# Fitting a nanobody to ribosomal protein uL29

The surface covered by this nanobody is a helical face of uL29, a protein of the bacterial large ribosomal subunit. On it, nonpolar side chains lie among lysines and arginines.

Target sequence: MKAAEIRNYSDEELKKLLLEKKKQLMDMRFQHAMGQLRNTAQIKEVRRDIARIRTILRERELGIRR

Starting nanobody (VHH): QVQLQESGGGLVQPGGSLRLSCAASGLTYPILFMSWYRQAPGKERELVATTMREPDVTQYADSVKGRFTISRDNAKNTVSLQMNSLKPEDTAVYYCNLVLDVPGGEEDYWGQGTQVTVSS

Co-folded model of the target and the binder:
């Protein structure tokens, strides 16, 4: 996901999306360990999405809080 | 410094049970998930079970489903693996794996391993 797409989500939507992405990361690592994940680039993309969501949530806390 | 202390391995007869435990200390970041892996002689390390708290998810390798149970004690940062109906093919060194939620993504930490031997 691009940063512009992520910025369209509310704080609550982003927190939910973050949990979904973390679960997705665990699932992919499990599948990779079982030899069932063909495209490891998917793991990288999920990692990048997690990092971007955290960054945007932190920006909102610092700039939007109160 | 992050440290993992594994315990509970040993020698058991087929059909027997063991409980492995892994305690984490020195944590500087939140835990994403915790896992048990195993490695038998001459084989690659394989994932046995994994669990995370939020969301609450647990997964098992097909070879251990119904026989092994992973559990967590969040207050002690401890993960356990109850192994029932043990078979000779479960013989391996079992490793605790801890994945931390760090600013750059995730970081893996590994225990030193505990030997499980299932032999008649």

Numbering runs sequentially along each chain, not by an antibody scheme. Every structure and every change in binding described here is predicted, not measured.

At the start, the binder's CDR1, CDR2 and nearby framework cover a target patch that includes L19, M26, F30 and M34, while acidic CDR3 residues pair with target K22, R29, R47 and R54. Each round mutates the current lead, the best binder so far, and is compared with it.

## Round 1: D101→E/V102→I

The CDR3 pair D101→E/V102→I gives a predicted gain in binding. D101 forms salt bridges with target K22 and R54; the longer E101 keeps the first and lies against R54. I102 only grazes R54, losing valine's backbone hydrogen bond. Elsewhere, binder F33 gains target L25, and binder A61 leaves target M34. Neither mutation can be credited alone, and both enter the current lead.

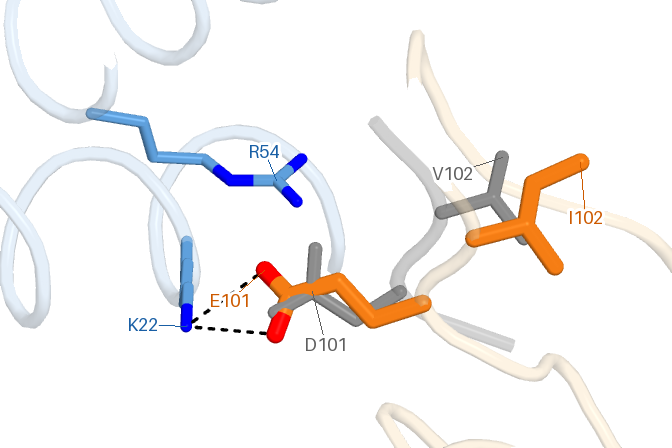
D101→E/V102→I beside target K22 and R54, with old side chains gray, new ones orange and target residues blue. Throughout, dashed lines are the polar contacts of just the one model drawn; the text goes by what most predictions agree on, which may be fewer bonds.

## Round 2: E101→Q/D108→P

A large predicted loss follows E101→Q/D108→P. These CDR3 acids pair with target K22 and R29, respectively, and without them the complex cannot be modelled reliably. Lost charge or proline's constraint on the backbone could be responsible. The pair is discarded.

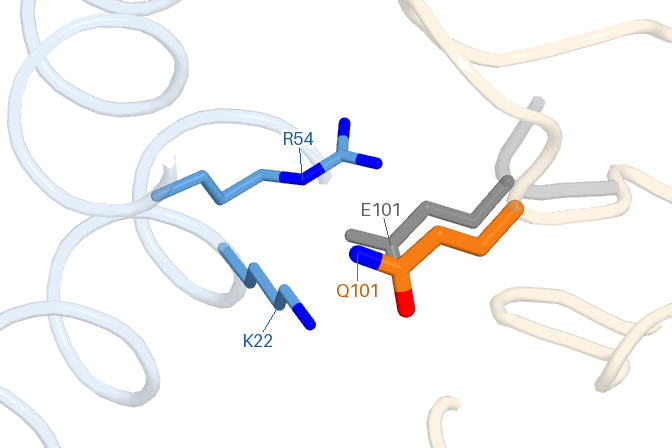
E101→Q near target K22 and R54, with the variant overlaid on the earlier pose.

## Round 3: D108→Y

D108→Y alone is predicted to impair binding severely. Aspartate pairs with target R29, whereas the tyrosine variant has no dependable placement. A bulky ring may not fit at this end of CDR3, so D108 stays.

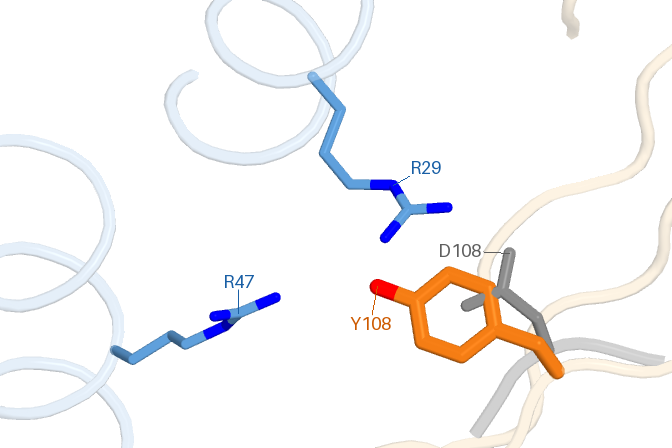
D108→Y near target R29 and R47, with the variant overlaid on the earlier pose.

## Round 4: F33→R/E106→N

F33→R/E106→N is computed to be highly unfavorable. F33, in CDR1, rests against target L25, M26 and R29, and E106, in CDR3, pairs with target R47. The variant's position on the target is uncertain. Adding a positive charge and removing a negative one both plausibly clash with this basic surface, but their effects cannot be separated. Neither is kept.

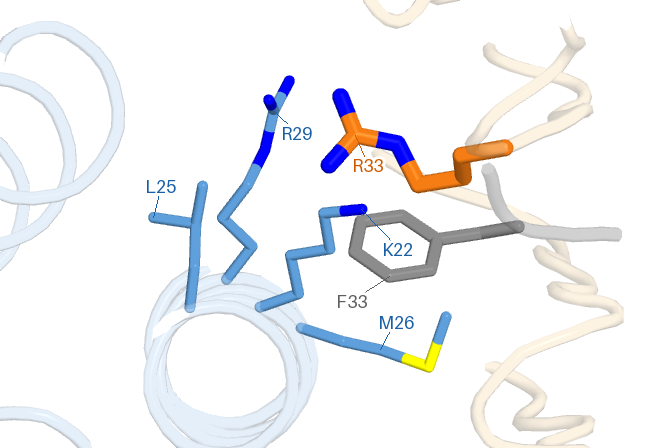
F33→R with target K22, L25, M26 and R29.

## Round 5: G105→W/D108→E

With G105→W/D108→E in CDR3, the binder ranks lower. Glycine brushes target R54, tryptophan finds no lasting contact, and E108 preserves the bridge to target R29. Binder Y37 gains a hydrogen bond to R29 and binder E101 a bridge to R54, but binder M52 and P55 lose target K23. Either mutation could be the cause, and both are dropped.

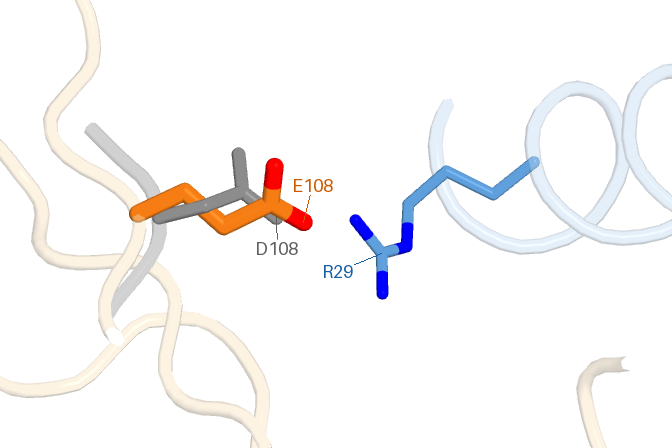
D108→E beside target R29, with the old binder overlaid on the new pose.

## Round 6: P103→H

P103→H is predicted to diminish binding. Proline lightly touches target R54, while histidine makes no consistent contact. Binder E101 gains a bridge to R54, but binder M52 loses target K23. Proline may help shape CDR3, and it is retained.

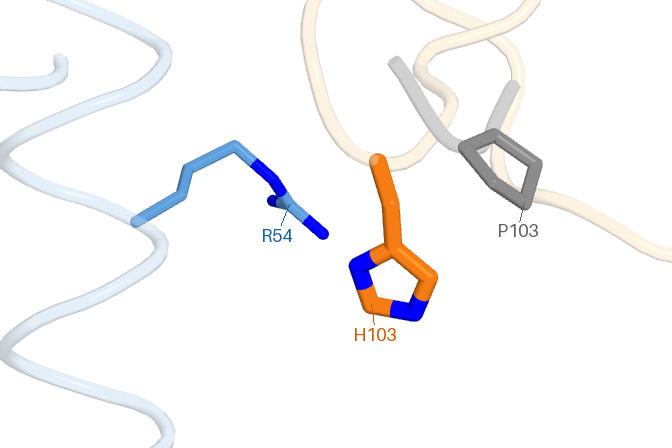
P103→H near target R54.

## Round 7: T58→S

T58→S, in CDR2, is predicted to improve binding. Neither residue keeps contact with the target. Binder E101 gains its bridge to target R54, but that also happens in the lower-ranked variants of rounds 5 and 6, so the contacts do not explain the gain. S58 joins the current lead.

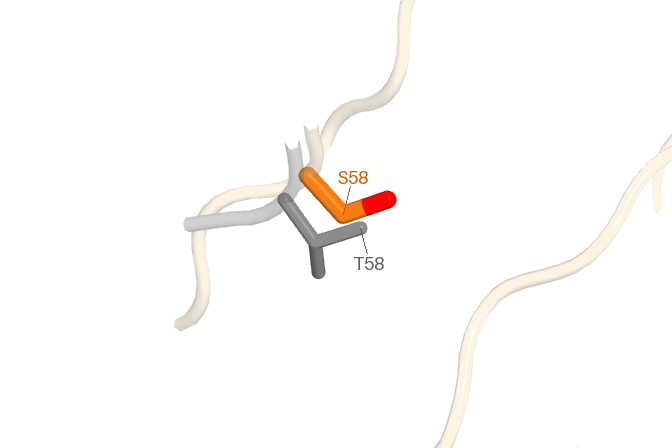
T58→S, with no target residue close enough to draw.

## Round 8: P55→L

P55→L is predicted to boost binding greatly. This CDR2 proline contacts target L19 and K23; leucine contacts only L19. Binder F33 now reaches target K22, and binder E54 forms a salt bridge with it, while binder Q59 loses target M26. Leucine probably offers L19 a better hydrophobic partner and may let the loop settle differently. It is carried forward.

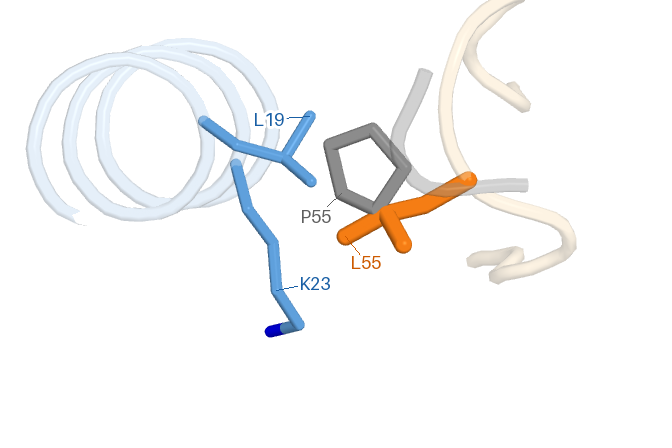
P55→L beside target L19 and K23.

## Round 9: E54→L

E54→L leaves predicted binding essentially unchanged. This CDR2 position trades a salt bridge with target K22 for nonpolar contact with target L19, and the two appear comparable in value. The current lead keeps E54.

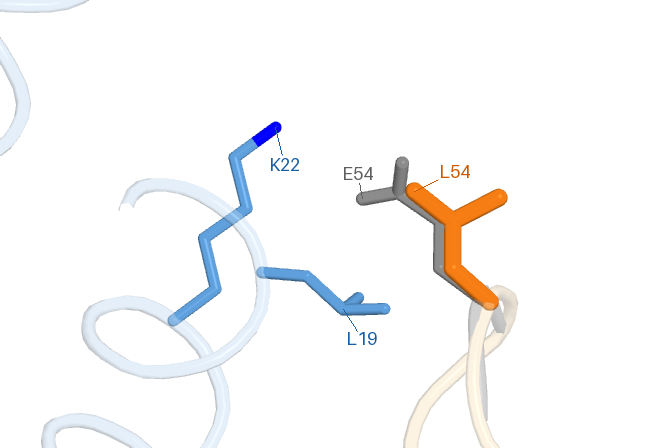
E54→L with target L19 and K22.

## Round 10: F33→M

F33→M brings a predicted loss. Methionine retains contact with target L25, M26 and R29 but misses K22. A flexible chain probably fills this space less well than a broad ring, so F33 remains.

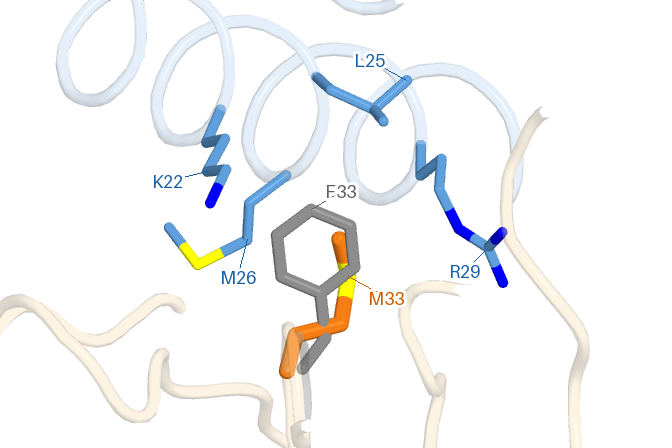
F33→M among target K22, L25, M26 and R29.

## Round 11: F33→K

The binder ranks much lower with F33→K. Phenylalanine spans target K22, L25, M26 and R29, but lysine yields no trustworthy arrangement of the complex. As with arginine in round 4, a positive charge between K22 and R29 is probably repelled and costly to bury. Lysine is rejected.

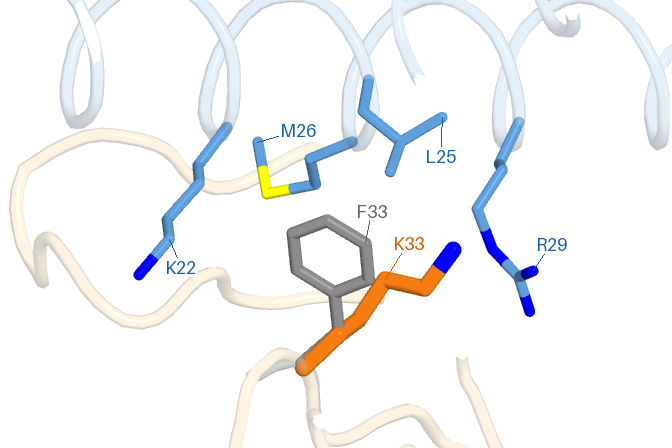
F33→K near target K22, L25, M26 and R29, with the variant overlaid on the earlier pose.

## Round 12: T50→W

T50→W is computed to be strongly unfavorable. Both residues contact target M26 and F30 from CDR2, but the binder's framework L47 loses target M34. Tryptophan may be too large, wedging the surfaces apart. Threonine stays.

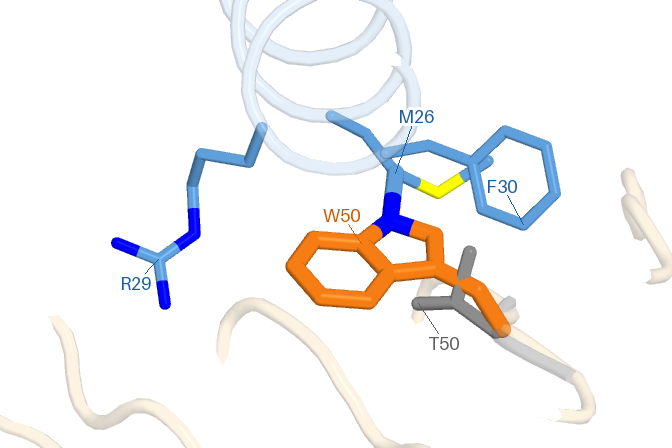
T50→W against target M26, R29 and F30.

## Round 13: I102→T

I102→T is computed to be about neutral. Isoleucine's glancing contact with target R54 becomes a backbone hydrogen bond, as with the original valine. This CDR3 position seems tolerant of different β-branched side chains. I102 is retained.

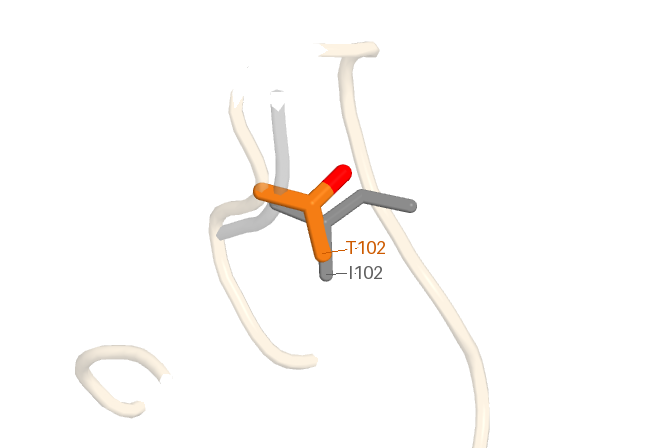
I102→T, with no target residue close enough to draw.

## Round 14: E101→Y

E101→Y is predicted to impair binding. Tyrosine lies against target I50 and R54 but forfeits glutamate's salt bridges to K22 and R54. Nonpolar contact apparently cannot replace an acid between these basic residues, and E101 stays.

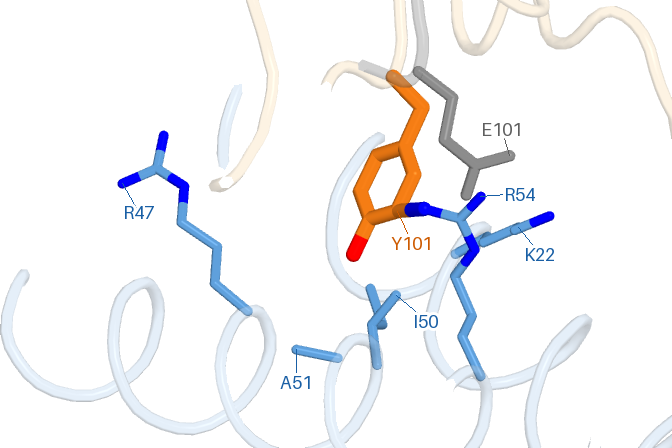
E101→Y with target K22, R47, I50, A51 and R54.

## Round 15: M52→T

For M52→T, the predicted loss is large. Methionine extends from CDR2 across target K22, K23 and M26, while threonine reaches only M26. A long side chain seems necessary to cover the lysines' hydrocarbon stems. M52 is kept.

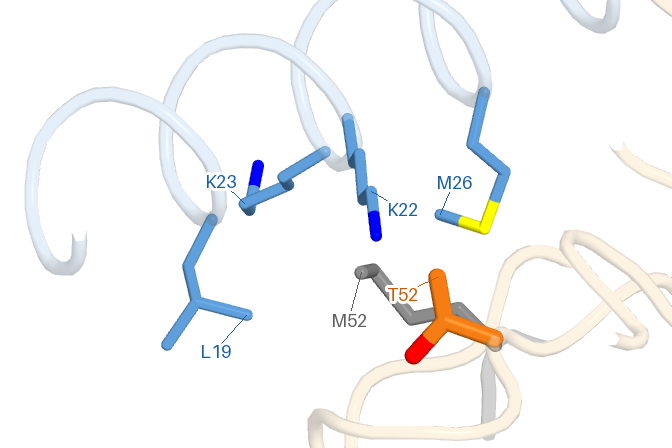
M52→T near target L19, K22, K23 and M26.

## Round 16: L55→N

L55→N is predicted to diminish binding sharply. Leucine sits against target L19, which asparagine scarcely reaches. Because the two are similar in size, this supports the inference from round 8 that hydrophobic character matters here. Leucine remains.

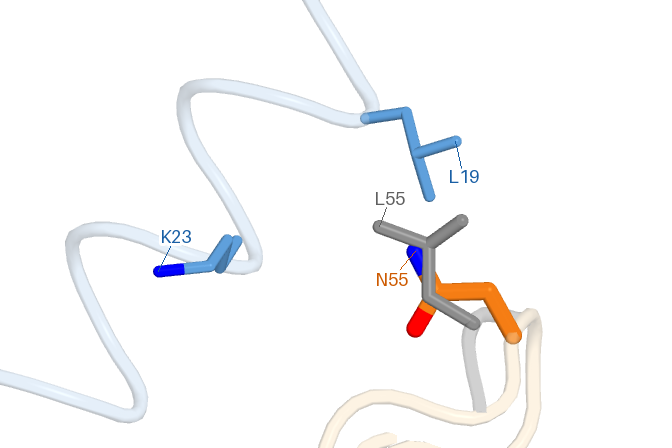
L55→N beside target L19 and K23.

## Round 17: D108→Q

With D108→Q, the binder ranks about level. The salt bridge to target R29 fades to a faint contact, and binder F33 loses target K22. The charge therefore seems dispensable, which points to bulk as the problem in round 3. The current lead keeps D108.

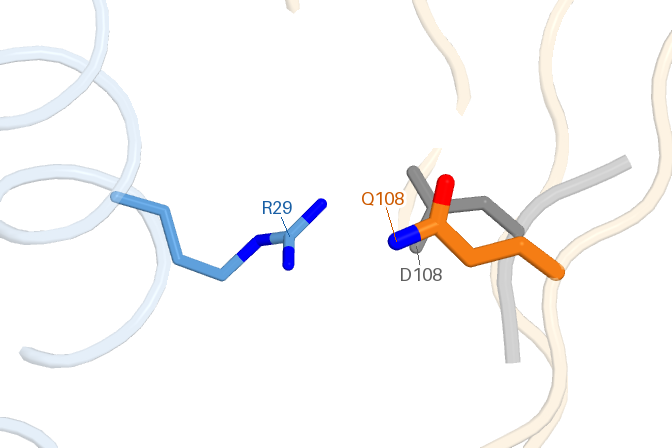
D108→Q beside target R29.

## Round 18: M34→A

M34→A, in the binder's CDR1, is computed to be unfavorable. Neither side chain engages the target steadily. Binder Q59 regains target M26, but binder F33 loses target K22 and binder E106 loses its bridge to target R29. Methionine may support the loops from within the fold, and it is retained.

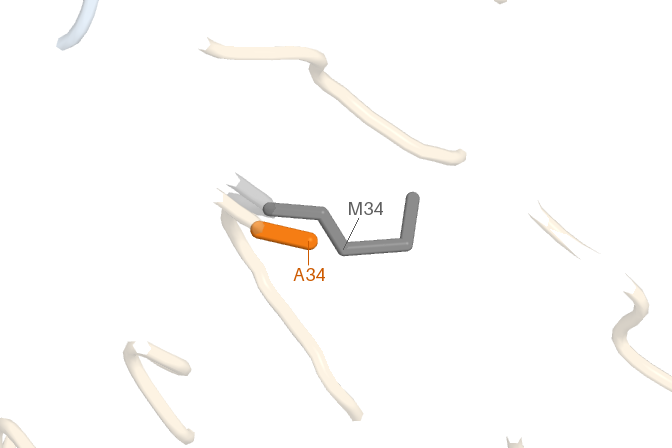
Binder M34→A, with no target residue close enough to draw.

## The resulting design

The best design is the lead from round 8, carrying P55→L/T58→S/D101→E/V102→I. It shows a large predicted gain over the start, and its interface is modelled with confidence.

Final sequence: QVQLQESGGGLVQPGGSLRLSCAASGLTYPILFMSWYRQAPGKERELVATTMRELDVSQYADSVKGRFTISRDNAKNTVSLQMNSLKPEDTAVYYCNLVLEIPGGEEDYWGQGTQVTVSS

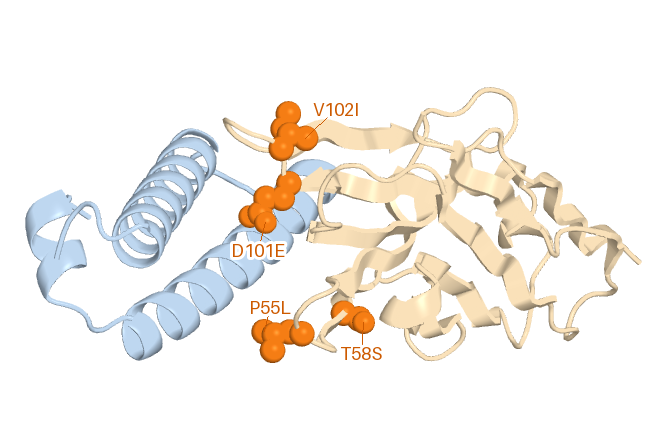
The whole final complex, with the target pale blue, the binder pale orange and side chains that differ from the start as orange spheres.

## What this target wants

The predictions favor close hydrophobic coverage of the target's nonpolar patch. The binder does best with an aromatic ring at 33 against target K22, L25, M26 and R29, a long nonpolar chain at 52 across target K22, K23 and M26, and leucine at 55 against target L19. A small residue is favored at 50, facing target M26 and F30. Binder L32, L47, V57 and Q59, the last hydrogen-bonded to target D27, also contribute contacts but are untested.

Among the charges, the predictions favor an acid at binder 101, between target K22 and R54. Binder E106 pairs with target R29 and R47 but is never changed alone. The bridges from binder 54 and 108 appear individually replaceable, and 102 accepts threonine. With little or no direct contact, binder M34, S58 and P103 are still preferred over the alternatives tried.

The predictions argue against positive charge at binder 33, bulky rings at 50 or 108, a short side chain at 52 and a polar one at 55.